Side-chain swaps in a minibinder against an S-adenosylmethionine decarboxylase related protein

The target is an S-adenosylmethionine decarboxylase related protein from Acidaminococcus.

Target sequence: MIGKGTQAALDMYRCAEDVVFDKEKIRDILEEAADRFSLKELALYATENDEGDDFCFVMLCTNGHLFLHVFPTYGYVEADIFTLESGANPEQVAVFLRQEFGPDQSKLTTLKRGDYGSIKDMKPQRKKMVKTMRRAKNAGAKLKKFMTWKNTKE

Starting binder: SLEEAKEAVSRILSASTLDELKELVKDYQRFARYVLENPPDGDDAEDVQELLIFMRSAIAGAMLARVLS

Structure prediction before any mutation:
Amino acid sequence: MIGKGTQAALDMYRCAEDVVFDKEKIRDILEEAADRFSLKELALYATENDEGDDFCFVMLCTNGHLFLHVFPTYGYVEADIFTLESGANPEQVAVFLRQEFGPDQSKLTTLKRGDYGSIKDMKPQRKKMVKTMRRAKNAGAKLKKFMTWKNTKE
Amino acid sequence: SLEEAKEAVSRILSASTLDELKELVKDYQRFARYVLENPPDGDDAEDVQELLIFMRSAIAGAMLARVLS
């Protein structure tokens, strides 16, 4: 049920610590987003913290979804926002999430032609990518190994 | 590597139960954490980010389909 909608990916860097370490506050933020933007919530799933301090939230709505992956130690949040065309624009949801999470920097990528604002606003994030890419030379083999983990799923 | 990830996405789209999809969220979480801690070379970085975006969307869409059925 994804066909006629708009999708956006929001990456938020160095978010407020009092938010990203507080799963109940994040849950409240997502519930407020659903109420404010008329996302008709069916379910909210959160991963349990068992091997690390990062976690995911998946809010399923009849007219969209929110999928967040929160890394409190890094202050980093990846958010996937989908709304059907009859609902709010994902950019509006992204503005609300940025306000609530308080990042120093963010990057918004939309799957809608003609939206250029996110690319120009994202230049500072490229410098952080350079630090990340320095580690990538050492991690290529590990990434390949991880991508083949499917033999442990079933 | 990208082909193996595309195969994983295909399994997401063919997952048969909500419980299987919840386990896939945990698998996605571990994969995304690995990527963050072991970022790919610059040429592959955008491809991996697009894959992460697609995996999130595919999992959420499949979970919604199961909740509605």

Every structure and every verdict on binding here comes from a computed prediction of the interface, not from measurement.

The first variant, K26R, replaces a binder lysine that grazes target Y45 and T47. It scores level with the starting design, which remains the current lead. Arginine makes the same marginal contacts, so exchanging one positive side chain for another seems to add little.

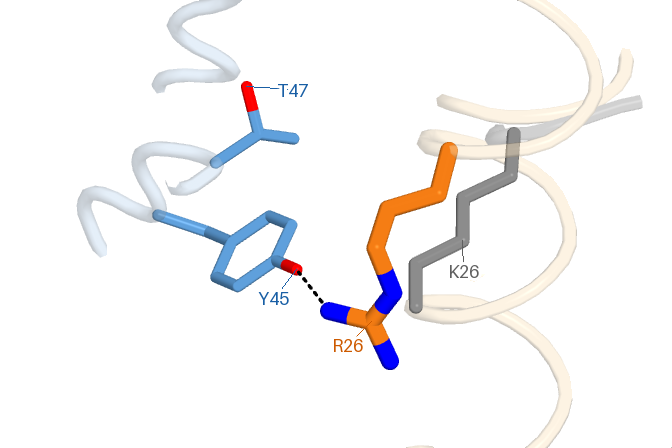
K26R beside target Y45 and T47, with the old side chain gray, the new one orange and target residues blue. These views use one predicted model apiece and draw its polar contacts as dashes; the description keeps to bonds found in a majority of the models.

In L13A/Q49K/G61S, binder L13 has no lasting contact, while Q49 brushes target E78 and G61 brushes target I2. The variant scores above the current lead and replaces it. The binder repositions, and K49 forms a salt bridge with target D11, although near the like-charged target K107. That pairing may help, but the three swaps share the result.

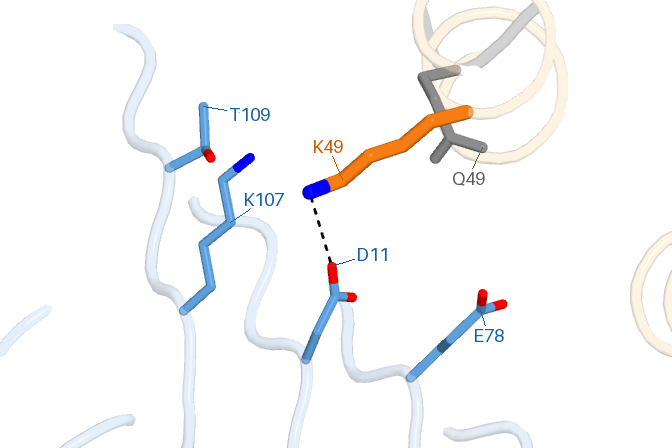
Q49K with target D11, E78, K107 and T109.

S57F replaces a serine that hydrogen-bonds to target Q7. This is a better predicted binder and becomes the current lead. The ring lies against target Q7, H65, F82 and R113, probably covering surface that serine cannot reach. In the adjusted pose, binder S61 hydrogen-bonds to target H65.

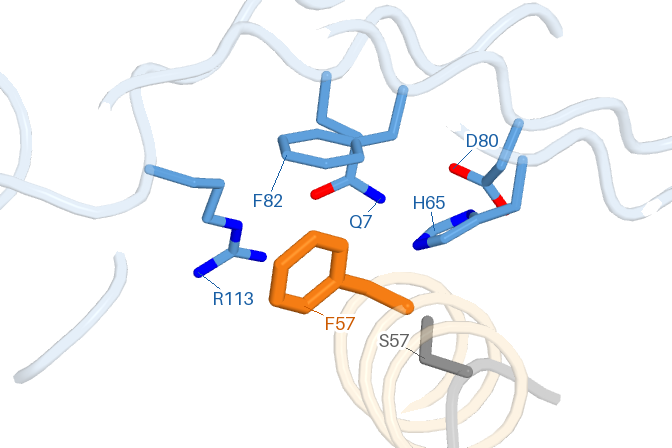
S57F among target Q7, H65, F82 and R113.

L2Y changes a first-helix residue with no regular target partner. The prediction is essentially unchanged, and leucine stays. Tyrosine finds no partner either.

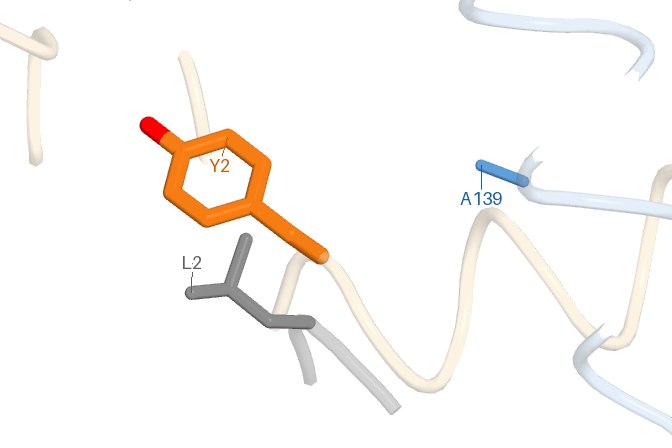
L2Y with target A139.

L68F alters a leucine that rests on target L42. It scores below the current lead and is dropped. The ring reaches both L42 and T62 of the target, but the binder moves and its V67 leaves target L60. The extra bulk may displace neighbouring contacts.

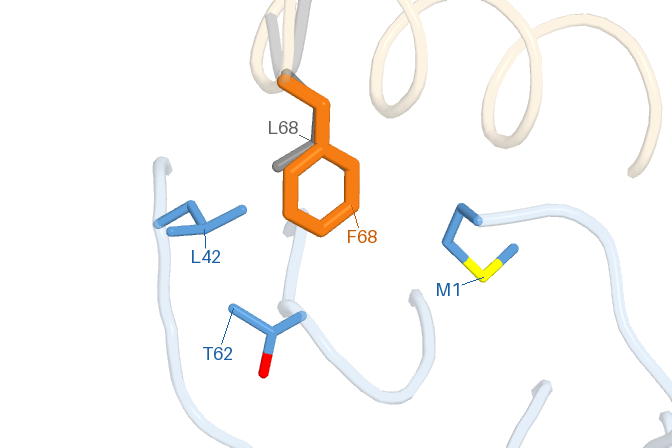
L68F near target M1, L42 and T62.

L52K replaces a third-helix leucine that just reaches target E78. Scoring above the current lead, it is carried forward. Lysine forms a salt bridge with that glutamate, and a complementary charge plausibly suits the acidic site better than hydrocarbon. Binder I12 also gains contact with target M147.

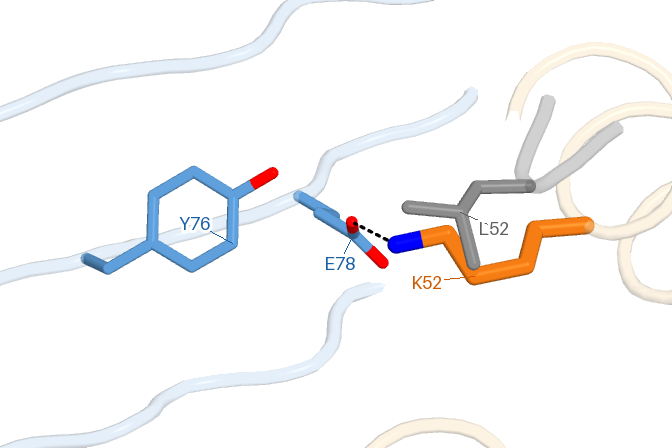
L52K beside target Y76 and E78.

I53Q changes a residue that contacts target A9 and makes a backbone hydrogen bond with target Q7. The variant is a poorer predicted binder and is set aside. Glutamine keeps both interactions, so the local contacts do not explain the decline, though more distant ones lapse.

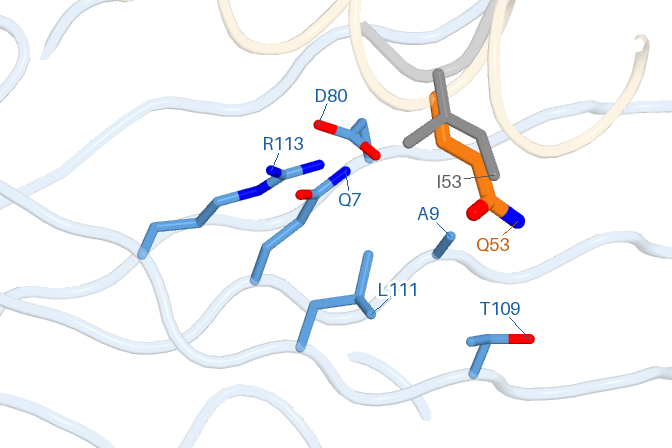
I53Q with target Q7, A9 and neighbouring residues.

S61G restores the original glycine, removing the hydroxyl that bonds to target H65. The reversal scores below the current lead, so serine is kept. Glycine makes no lasting contact, and serine probably contributes through its hydrogen bond, perhaps also by making the helix less flexible.

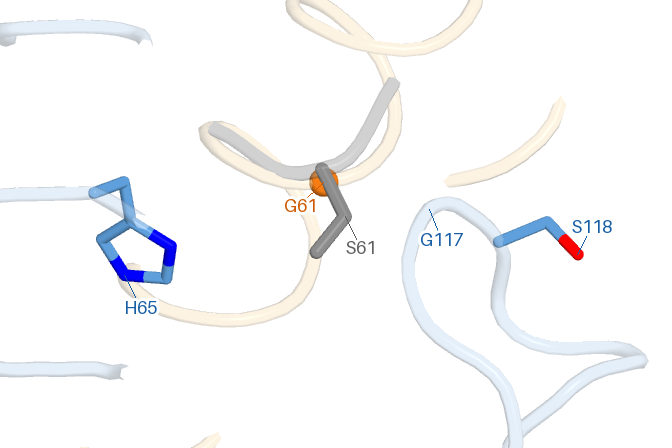
S61G near target H65, G117 and S118.

D41A swaps a loop aspartate that does not consistently meet the target. It scores about the same and is not adopted. Alanine is equally unengaged, suggesting that this charge matters little.

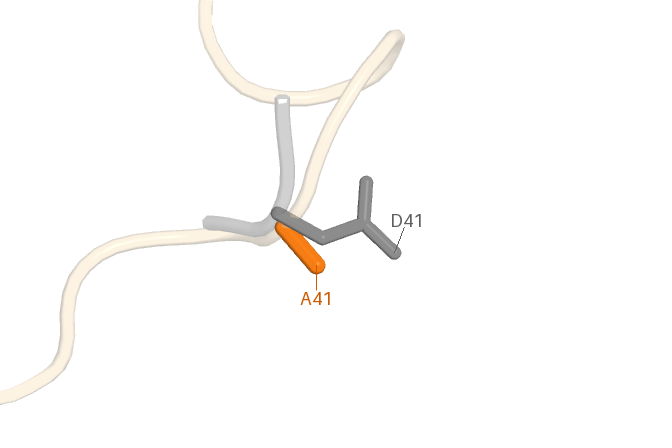
D41A, with the old binder laid onto the new pose and no target residue near enough to draw.

K22R/Y28W/F57P spans two helices. Binder K22 lies against target Y45, Y28 contacts target F67 and hydrogen-bonds to target E78, and F57 covers the patch around target F82. The variant scores far below the current lead and is discarded. W28 loses both partners, P57 meets only target Q7 and D80, and R22 loses a backbone hydrogen bond. Proline may also distort the third helix, but no single swap can be blamed.

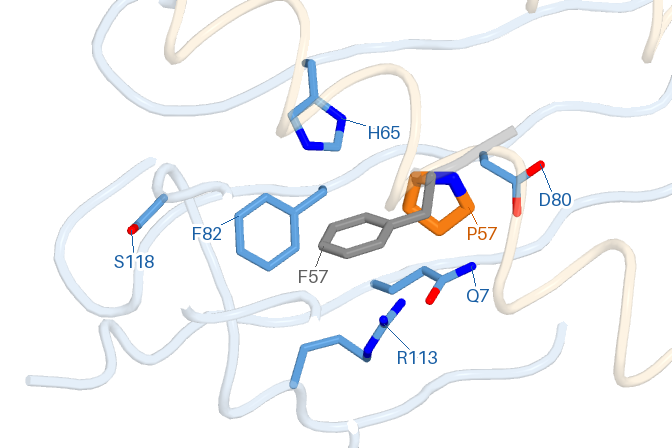
F57P among target Q7, H65, D80, F82 and R113.

V48D replaces a valine lying against target K142. The result is on a par with the current lead, which stands. Aspartate forms a salt bridge with that lysine, but the gain may be offset: binder D27 loses its bridge to target K150, and binder Y28 its hydrogen bond to target E78.

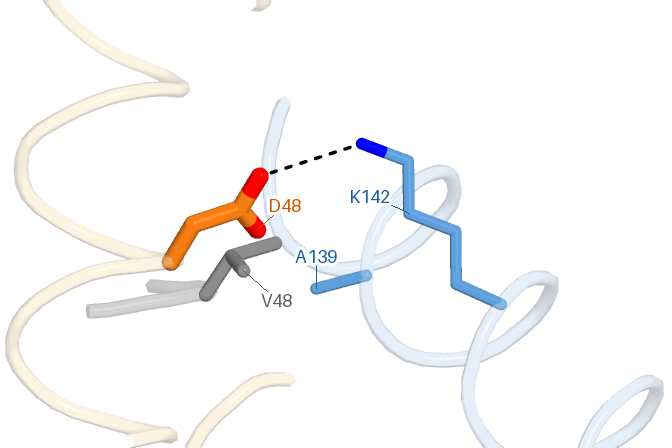
V48D beside target A139 and K142.

In I12D/D41E/D44S, binder I12 touches target M147, D41 is free, and D44 hydrogen-bonds to target N138 while pairing with target K142. This is a far poorer predicted binder and is rejected. It cannot be placed reliably, so its contacts are unknown. Charge at a hydrophobic position and removal of the D44 salt bridge are both plausible causes.

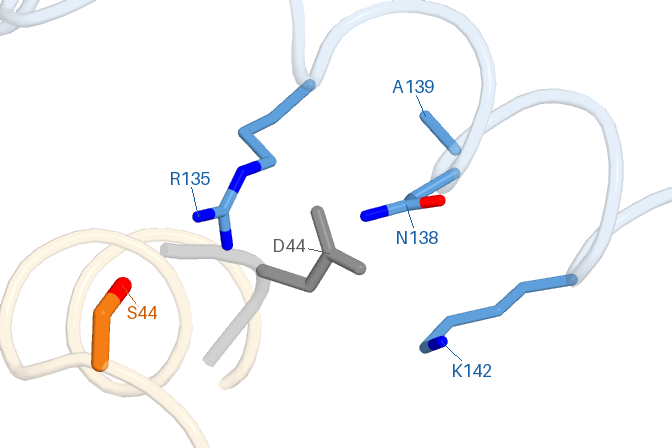
D44S, laid onto the earlier pose, with target R135, N138, A139 and K142.

S10A removes the hydroxyl from a serine touching target I119. The variant scores much like the current lead, and serine stays. Alanine only skims target G117, so the original contact appears dispensable.

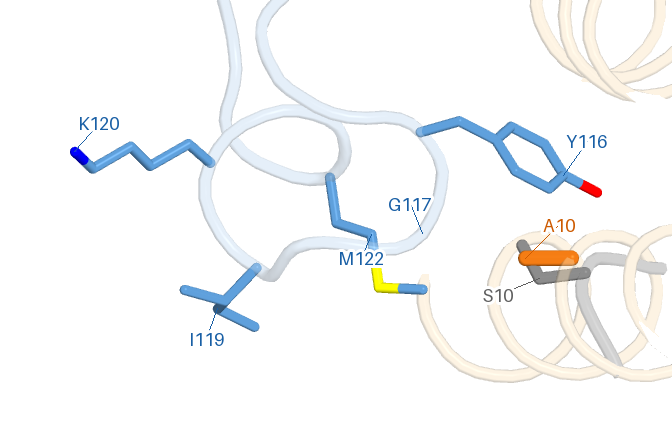
S10A near target G117 and I119.

R30I/R56L/A60Y replaces two arginines and an alanine. Binder R30 pairs with target D50, R56 pairs with target E78 and D80, and A60 sits against target H65. The variant falls far below the current lead and is abandoned. Those salt bridges vanish, while Y60 contacts target V58, H65 and F67 and hydrogen-bonds to target D80. The new contacts apparently cannot repay the lost charges, or the larger ring may itself displace the binder.

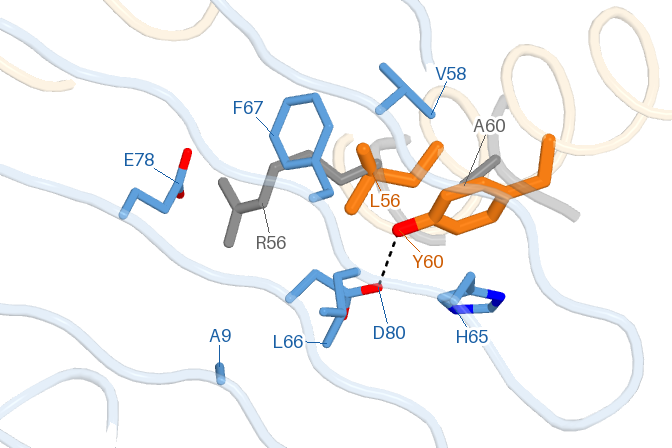
A60Y and R56L with target V58, H65, F67, E78 and D80.

V67G removes a side chain nestled against target L42 and L60. A poorer predicted binder results, and valine is retained. Glycine holds neither leucine, and the lost hydrophobic contact is the likely cost.

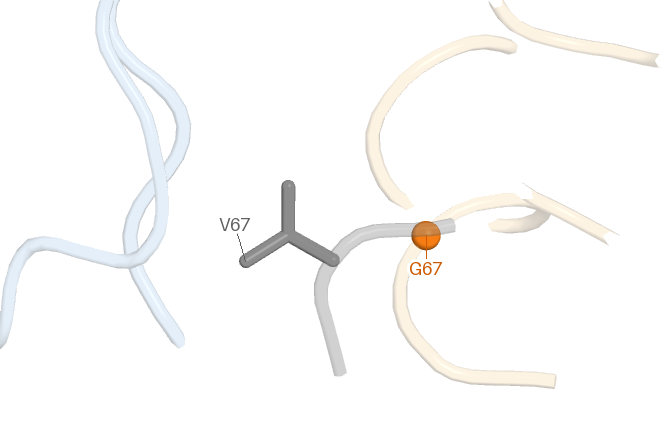
V67G, with the old binder laid onto the new pose and no target residue near enough to draw.

In L24S/D41N/A58M, binder L24 grazes target K150, and the other two have no stable contact. The variant scores below the current lead and is not kept. None of the new residues engages the target, yet the binder shifts and loses contacts elsewhere. An indirect effect on helix packing is possible, but the contacts leave the cause open.

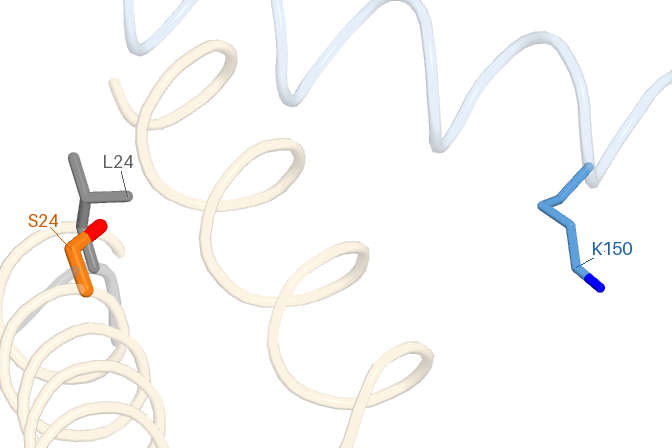
L24S beside target K150.

R30M changes the arginine that pairs with target D50 and lies along target W149 and K153. It is a poorer predicted binder, so arginine stays. Methionine keeps only the tryptophan contact, and binder R33 loses its bridge to target E51. The positive charge seems worthwhile despite the nearby target lysine.

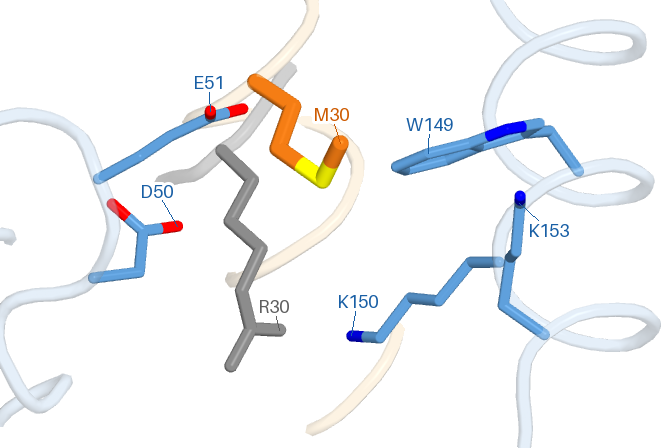
R30M with target D50, E51, W149 and K153.

In D47W/E50S/A60I, binder D47 skims target A139, E50 has no regular partner, and A60 meets target H65. The variant scores far below the current lead and is set aside. W47 and S50 make no lasting contact, while I60 touches target H65 and F67 in an altered pose. Both variants that enlarge A60 fare badly, suggesting limited room, although neither isolates that swap.

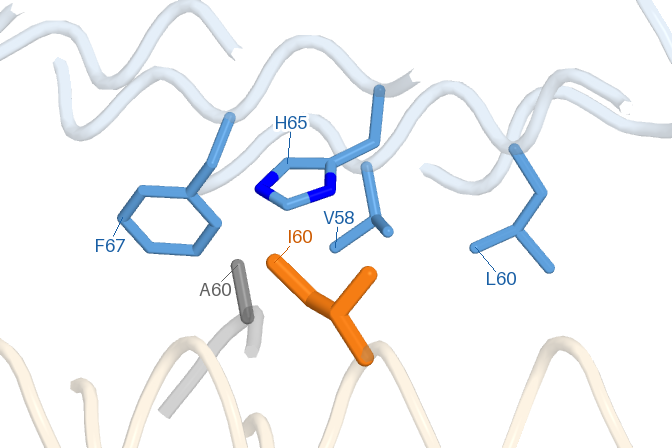
A60I among target V58, L60, H65 and F67.

The best design overall carries L13A/Q49K/L52K/S57F/G61S. It is a far better predicted binder than the start, and its interface is modelled with confidence.

Final binder: SLEEAKEAVSRIASASTLDELKELVKDYQRFARYVLENPPDGDDAEDVKELKIFMRFAIASAMLARVLS

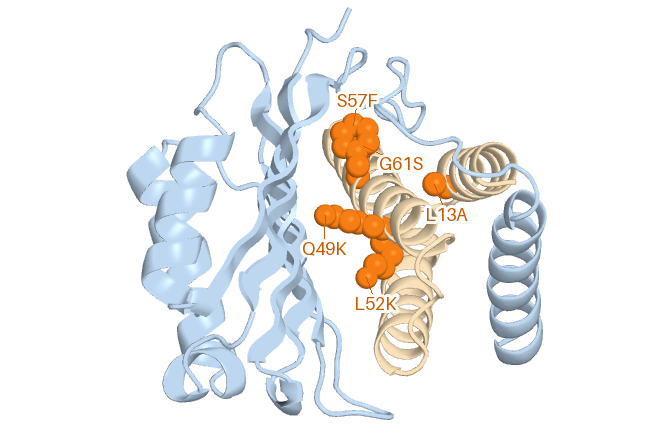
The final complex, with the target pale blue, the binder pale orange and side chains that differ from the start as orange spheres.

The predictions favor a binder whose second and third helices meet the target's acidic residues with positive charge: K52 at target E78, R30 at target D50 and, on less direct evidence, R56 at target E78 and D80. They also favor an aromatic ring at binder position 57, a small hydrogen-bonding residue at 61, and aliphatic side chains at 53, 67 and 68, the last two facing target L42. Binder Y28, Q29, R33 and D44 supply further modelled polar contacts, though none is tested alone.

The predictions disfavor a larger ring at binder position 68, glycine at 61 or 67, and loss of the charge at 30. More tentatively, they argue against bulk at 60, proline at 57 and an acid at 12. The single swaps tried at 2, 10, 26, 41 and 48 make little difference, even when one adds a salt bridge, so a new contact is best weighed against those it displaces.